The target is the BetI-type transcriptional repressor C-terminal domain-containing protein from Williamsia.

Target sequence: MEHDLDEARGVAASDLIGTVRRIAESAPTRVVCRYNYRSLNYRELDAAIELMVPVTRSQQMDDRAAVVAAVFAGMPALSTERDPATVASVVDGTFARIMQDLAELEIAAAATPVRTMRTSEIDLRGIASRLAGA

Starting minibinder sequence: PNFPKIKQIEKDFAKALKNAQKEYERLLKKTSSPKKHDELFIQFIARLVSITVYYMELIREAEAEQ

Folding the sequences together gives this model.
Amino acid sequence: MEHDLDEARGVAASDLIGTVRRIAESAPTRVVCRYNYRSLNYRELDAAIELMVPVTRSQQMDDRAAVVAAVFAGMPALSTERDPATVASVVDGTFARIMQDLAELEIAAAATPVRTMRTSEIDLRGIASRLAGA
Amino acid sequence: PNFPKIKQIEKDFAKALKNAQKEYERLLKKTSSPKKHDELFIQFIARLVSITVYYMELIREAEAEQ
């Protein structure tokens, strides 16, 4: 029971960049970060991540660091903020929004009847083979 | 595009990133405070972004040269 929860948390945490990309494909104009009357949407965040991933990886940093860097790249005004607590709040709020939007996306995916709509389950070559051999 | 200039800019970019990381590591060693480490991490990330923006503009300018 507890092991299942730990596995779910570990899996969800391991694909942060992929999560942002999935949301950006689904809702590119949805706002993910707000600061000082400025907003950053998923299309902009995804593009900033593509820029910053090579940079942060060159410094042996993880995907969380790449997303933080992407927020600064997409919202330059944040680099002028002098209050560390305000910066932390903006960063934490961004991650919270990503996790909220992921949960929403996964709920929508779970409602789709995957078994009947999977491309692999509609295998035209397999169907043709059964008709010929049957 | 001015390819020799672009190559030099890329080398300078890599050196600037390396130097920023060395400074971050040096500052981390001067304190064990978790709060100070969080602040240093954010400062380092902001520095990496500043370096990236600066050198990407130089590359963009060199790409426009013929």
């Amino acid at each position: 029971m507890e092991h299942d929860l730990d596995e779910a948390r570990g899996v969800a945490a391991s694909d942060l960049i992929g999560t942002v990309r999935r949301i950006a494909e689904s809702a590119p104009t949805r706002v993910v970060c707000r600061y000082n009357y400025r907003s950053l949407n998923y299309r902009e965040l995804d593009a900033a991540i593509e820029l910053m991933v090579p940079v942060t990886r060159s410094q042996q940093m993880d995907d969380r660091a790449a997303v933080v860097a992407a927020v600064f790249a997409g919202m330059p005004a944040l680099s002028t903020e002098r209050d560390p607590a305000t910066v932390a709040s903006v960063v934490d709020g961004t991650f919270a929004r990503i996790m909220q939007d992921l949960a929403e996306l996964e709920i929508a995916a779970a409602a789709t009847p995957v078994r009947t709509m999977r491309t692999s389950e509609i295998d035209l070559r397999g169907i043709a083979s059964r008709l010929a051999g049957a | 595009p001015n390819f020799p200039k672009i190559k030099q800019i890329e080398k300078d970019f890599a050196k600037a990133l390396k130097n920023a990381q060395k400074e971050y590591e040096r500052l981390l060693k001067k304190t064990s405070s978790p709060k100070k480490h969080d602040e240093l991490f954010i400062q380092f990330i902001a520095r990496l972004v500043s370096i990236t923006v600066y050198y990407m503009e130089l590359i963009r300018e060199a790409e426009a040269e013929q």

All structures and binding outcomes here are predicted by computation, not measured.

## Variant 1: I45Q

Problem: The parent sequence, meaning the best design so far, is initially the starting binder. Its I45, in helix 2, rests against target M61, V68, A69 and F72. Is I45Q bad news for predicted binding?

Solution: Yes, very bad news, and I45 stays. The binder sits differently, with Q45 hydrogen bonding to the backbone of target F72. A polar amide is probably a poor match for this hydrophobic patch.

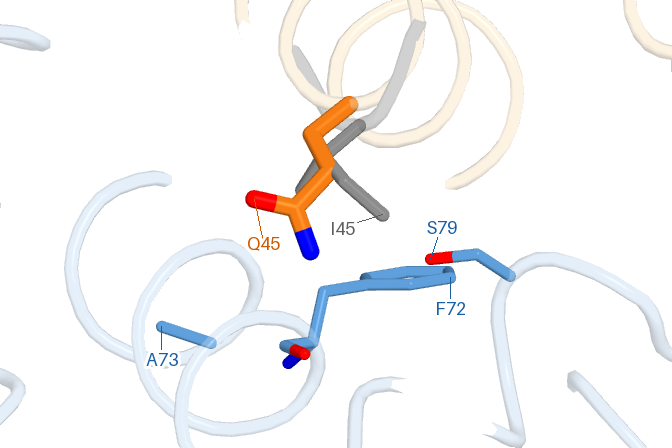
I45Q with the parent laid onto the new pose, showing the old side chain in gray, the new in orange and target F72, A73 and S79 in blue. Only one of the repeated predictions is pictured each time, with dashes for its possible hydrogen bonds; the text follows the consensus of the predictions, so the two can differ.

## Variant 2: E39Q and I45V

Problem: In binder helix 2, E39 touches target P84, while I45 covers target M61, V68, A69 and F72. Which bin does E39Q with I45V belong in: stronger predicted binding, weaker, or no change?

Solution: Much weaker, and neither mutation is kept. The binder shifts, and Q39 still meets target P84, but V45 reaches only target V68 and A69. Valine may be too short to span the patch, though either mutation could be responsible.

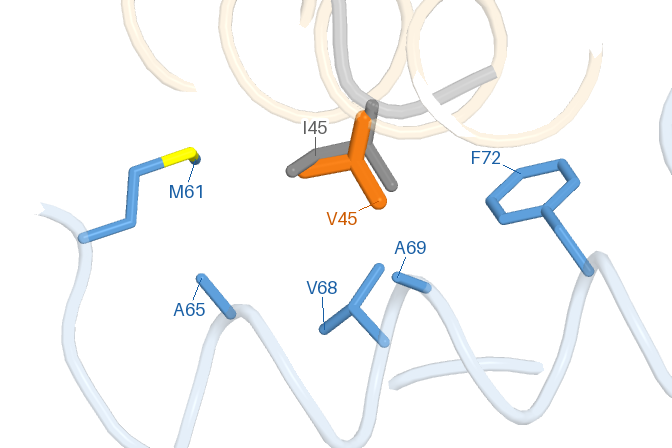
I45V beside target M61, A65, V68, A69 and F72.

## Variant 3: E39L

Problem: Binder E39 lies against P84, in a target helix. What is your verdict on E39L: a help, a hindrance, or neither for predicted binding?

Solution: A major hindrance, so E39 remains. The binder can no longer be placed with confidence. This position may prefer a polar or acidic side chain, although the proline contact does not explain so large a loss.

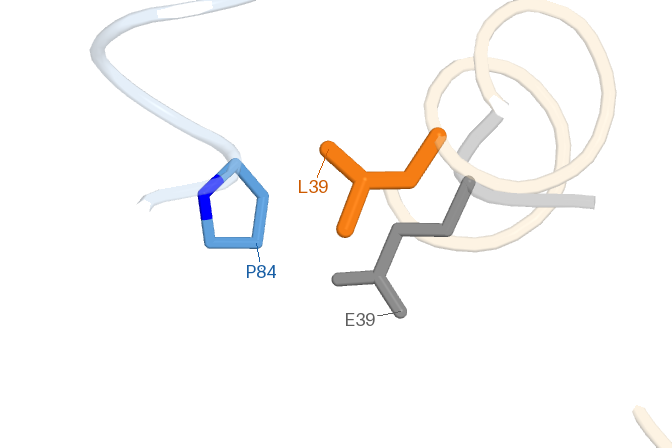
E39L beside target P84.

## Variant 4: Q21R

Problem: Q21, in binder helix 1, leans on target Q59 and hydrogen bonds to its backbone. Up, down, or flat: predicted binding after Q21R?

Solution: Up, and Q21R joins the parent sequence. R21 keeps both the packing and the backbone hydrogen bond. Arginine's length and flexibility may make that bond easier to form, but the contacts themselves show no clear cause.

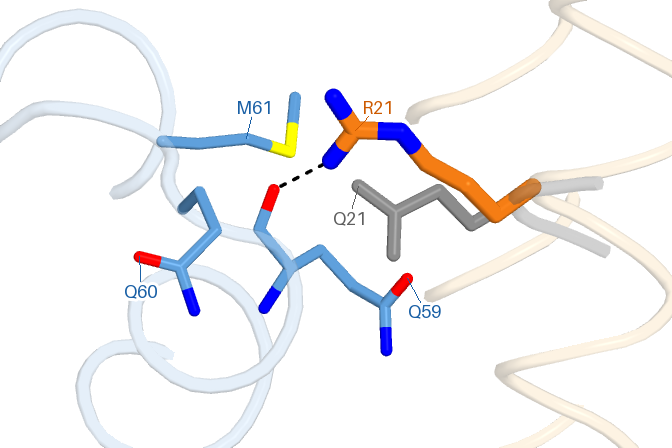
Q21R beside target Q59, Q60 and M61.

## Variant 5: T52Y

Problem: T52, in binder helix 2, nestles against L51, M52 and V55 on a target helix. Is the T52Y variant predicted to bind better than, worse than, or the same as the parent sequence?

Solution: Far worse, so T52 stays. Y52 touches target M52 and V55 but not L51. Binder I42 gains target A88, while binder L17 loses target V55 and binder V49 loses target M52. The bulky ring probably pushes neighboring side chains off the target helix.

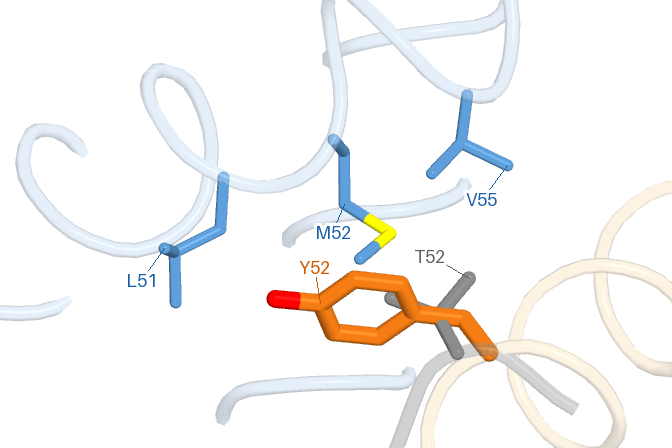
T52Y beside target L51, M52 and V55.

## Variant 6: F44L

Problem: F44, in binder helix 2, contacts M61 in a target loop. Claim: the F44L variant is a better predicted binder than the parent sequence. Agree or disagree?

Solution: Disagree; it is predicted to bind worse, and F44 is retained. L44 still touches target M61, but the broad aromatic ring may cover the methionine better than leucine can.

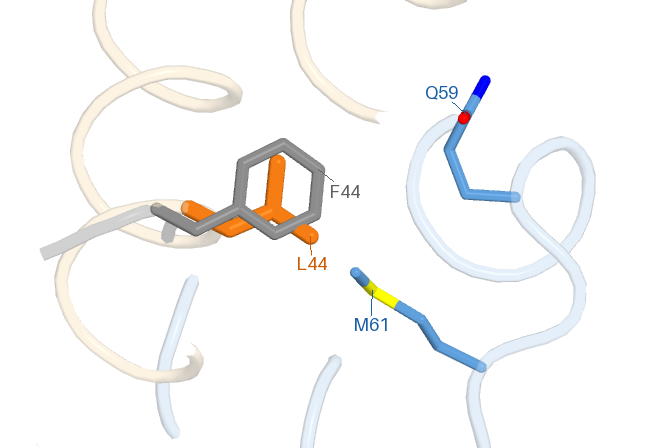
F44L beside target Q59 and M61.

## Variant 7: L48Q

Problem: L48, in binder helix 2, lies along target Q59. Is L48Q bad news for modelled binding?

Solution: Yes, seriously bad news, and the mutation is dropped. No reliable binding arrangement emerges. Although target Q59 has a polar tip, its stem is hydrocarbon, and leucine plausibly provides nonpolar packing that glutamine cannot replace.

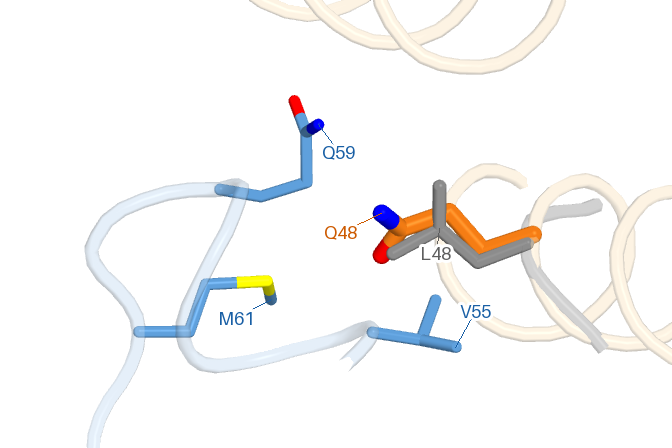
L48Q laid onto the parent's pose, beside target V55, Q59 and M61.

## Variant 8: E39K and L48I

Problem: Binder E39 and L48 touch target P84 and Q59, respectively. Where would you sort E39K with L48I: stronger predicted binder, weaker, or no change?

Solution: Weaker, so the parent sequence stands. K39 has no lasting target contact, I48 meets target M61 in place of Q59, and binder T52 loses target V55. The charge reversal, isoleucine's branching near the backbone, or both could be to blame.

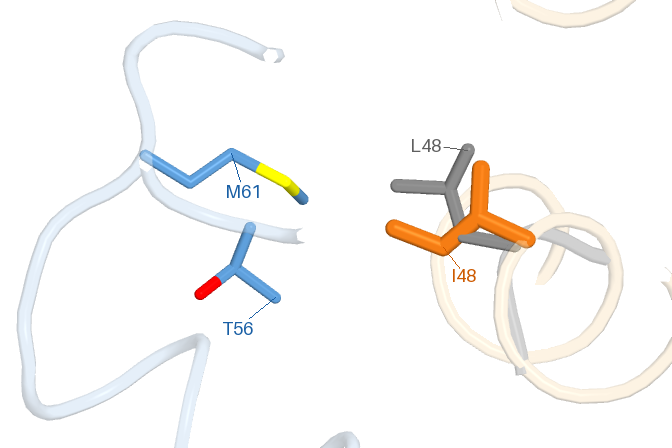
L48I with the parent laid onto the new pose, beside target T56 and M61.

## Variant 9: A46Y

Problem: The small A46, in binder helix 2, sits against target F72. Is A46Y a help, a hindrance, or neither for predicted binding?

Solution: Neither, really, and A46 stays. Y46 keeps the F72 contact and adds packing and a hydrogen bond with target S79. There seems to be room for the ring, but the new bond may only repay the cost of taking polar groups out of water.

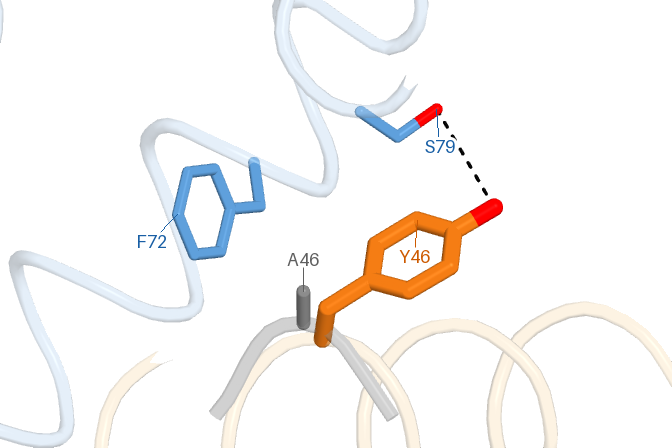
A46Y beside target F72 and S79.

## Variant 10: R21H

Problem: Binder R21 packs against target Q59 and hydrogen bonds to its backbone. Does computed binding go up, go down, or stay flat after R21H?

Solution: Down sharply, so R21 remains. The binder adopts another placement, where H21 bonds to the backbone of target S79 and touches target T80. Histidine's short, rigid side chain may be unable to reach the Q59 backbone as glutamine and arginine do.

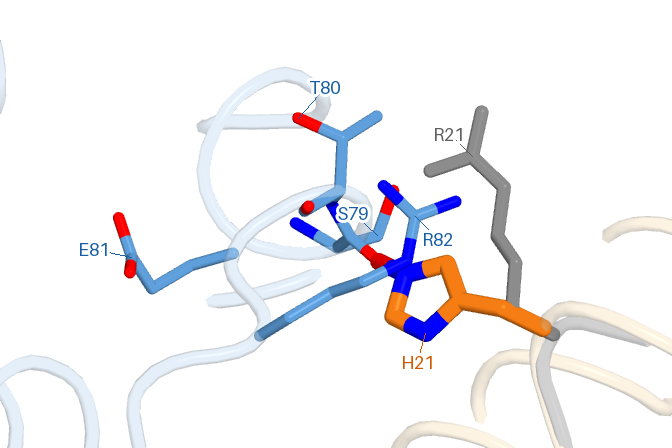
R21H with the parent laid onto the new pose, beside target S79, T80, E81 and R82.

## Variant 11: I42L and E57K

Problem: In binder helix 2, I42 touches target F72, while E57 has no consistent target contact. With I42L and E57K, is predicted binding better, worse, or the same?

Solution: Better, and both mutations enter the parent sequence. L42 contacts target A88 instead of F72, and K57 still has no steady partner on the target. Leucine may suit the helix or the surface better, and lysine may improve the charge balance, but their effects cannot be separated.

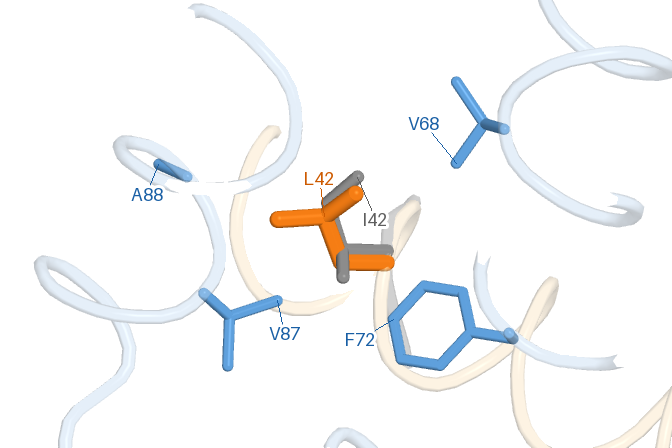
I42L beside target V68, F72, V87 and A88.

## Variant 12: A46V and V49I

Problem: In binder helix 2, A46 touches target F72, and V49 fits against target M52, A69, F72 and A73. Claim: A46V with V49I improves predicted binding. Agree or disagree?

Solution: Disagree; the prediction is far worse, and neither is kept. V46 adds target S79, and I49 keeps valine's partners. Binder L42 trades target A88 for F72 and binder L48 gains target M61, but binder E39 loses target P84 and binder I45 loses target M61. Together, the larger side chains may crowd the area around F72.

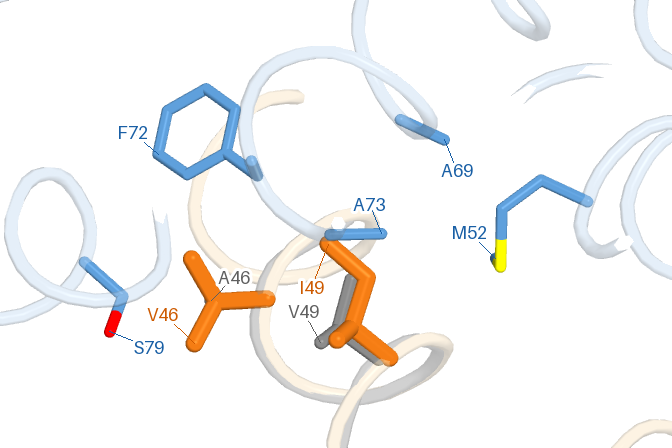
A46V and V49I with the parent laid onto the new pose, beside target M52, A69, F72, A73 and S79.

## Variant 13: L17N

Problem: L17, in binder helix 1, rests on target V55. Is L17N bad news for predicted binding?

Solution: No, neither good nor bad, and the parent sequence keeps L17. N17 only grazes target V55 and Q59, while binder F44, I45 and L48 gain target Q59, A65 and M61, respectively. Either the leucine contact matters little or the added packing makes up for it.

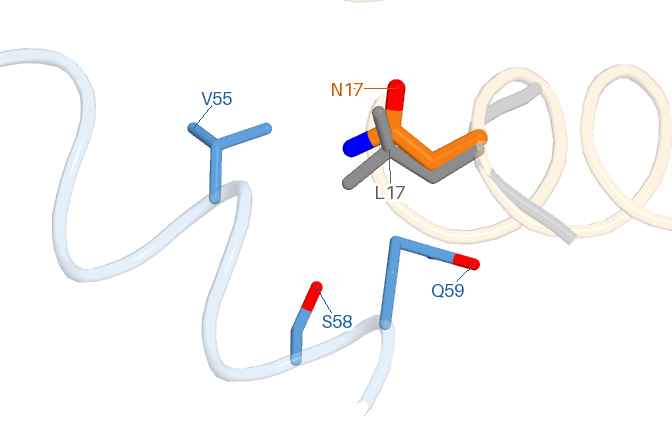
L17N beside target V55, S58 and Q59.

## Variant 14: I45W

Problem: Binder I45 occupies the patch formed by target M61, V68, A69 and F72. Which bin fits I45W: stronger predicted binder, weaker, or no change?

Solution: Far weaker, so I45 stays. The variant has no dependable placement on the target. Tryptophan is probably too large, which, alongside the glutamine and valine variants, suggests that size matters here as well as hydrophobicity.

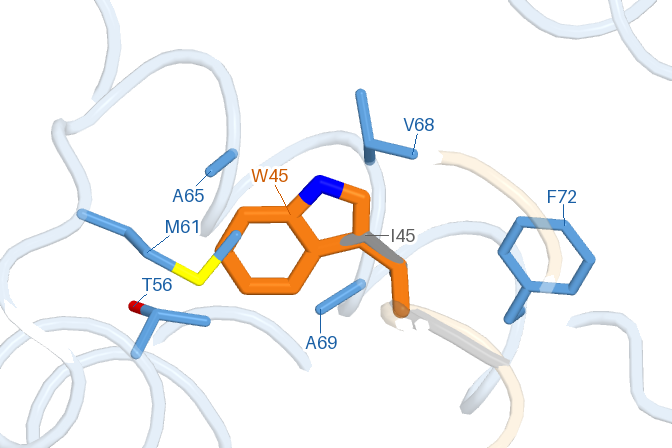
I45W laid onto the parent's pose, beside target M61, V68, A69 and F72.

## Variant 15: M56Q

Problem: M56, in binder helix 2, just brushes target L51. Your verdict on M56Q: a help, a hindrance, or neither for modelled binding?

Solution: Neither, and M56 is retained. Q56 packs more definitely against target L51. The position likely lies at the rim of the interface, where a polar tip can stay in water.

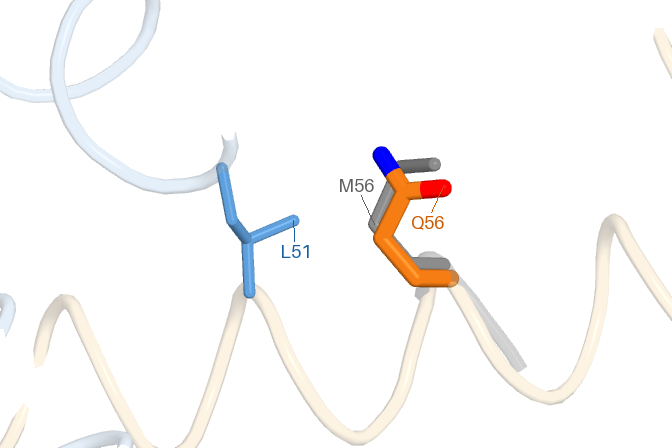
M56Q beside target L51.

## Variant 16: V49A

Problem: Binder V49 meets target M52, A69, F72 and A73. Up, down, or flat: predicted binding after V49A?

Solution: Up, and V49A is carried forward. A49 keeps target M52, F72 and A73 but gives up A69. Binder R21 adds a hydrogen bond to target Q59, and binder F44 and I45 gain target Q59 and A65, respectively, while binder L42 loses target A88. A smaller side chain may let helix 2 settle closer, consistent with the crowding suspected in the variant containing V49I.

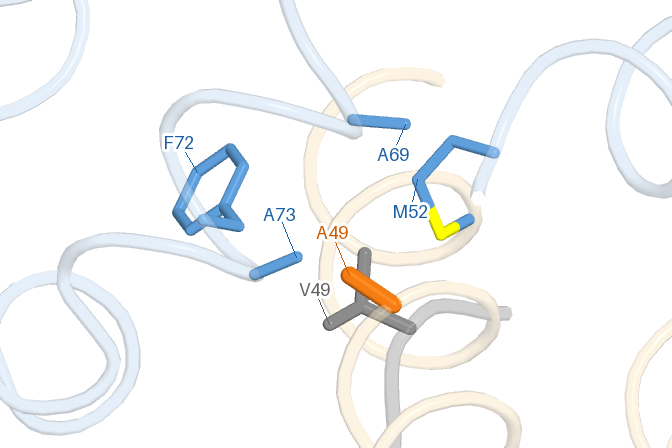
V49A beside target M52, A69, F72 and A73.

## The resulting design

The best design overall carries Q21R, I42L, V49A and E57K. It is predicted to bind far better than the start, with a confidently modelled interface.

Final sequence: PNFPKIKQIEKDFAKALKNARKEYERLLKKTSSPKKHDELFLQFIARLASITVYYMKLIREAEAEQ

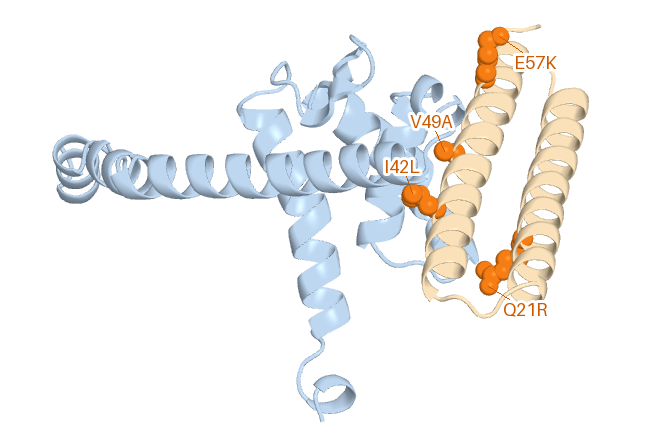
The whole final complex, with the target in pale blue, the binder in pale orange and side chains that differ from the start as orange spheres.

## What this target wants

The predictions favor a closely fitted, largely nonpolar face on binder helix 2. At its center, position 45 does best with isoleucine, which spans target M61, A65, V68, A69 and F72. An aromatic F44 and an aliphatic L48 cover target Q59 and M61. Small side chains are favored further along: A49 against target M52, F72 and A73, and T52 against target L51, M52 and V55.

Around that core, the predictions favor a long hydrogen bond donor, arginine, at binder position 21 to engage target Q59, and glutamate at 39 beside target P84. Binder L42 and K57 are supported only as a pair. Binder positions 17, 46 and 56 tolerate the single mutations tried, without benefit.

The predictions argue against glutamine at binder positions 45 or 48, large rings at 45 or 52, histidine at 21, leucine at 39 or 44, and enlarging 46 and 49 together. On this surface, a close fit appears to count for more than added bulk.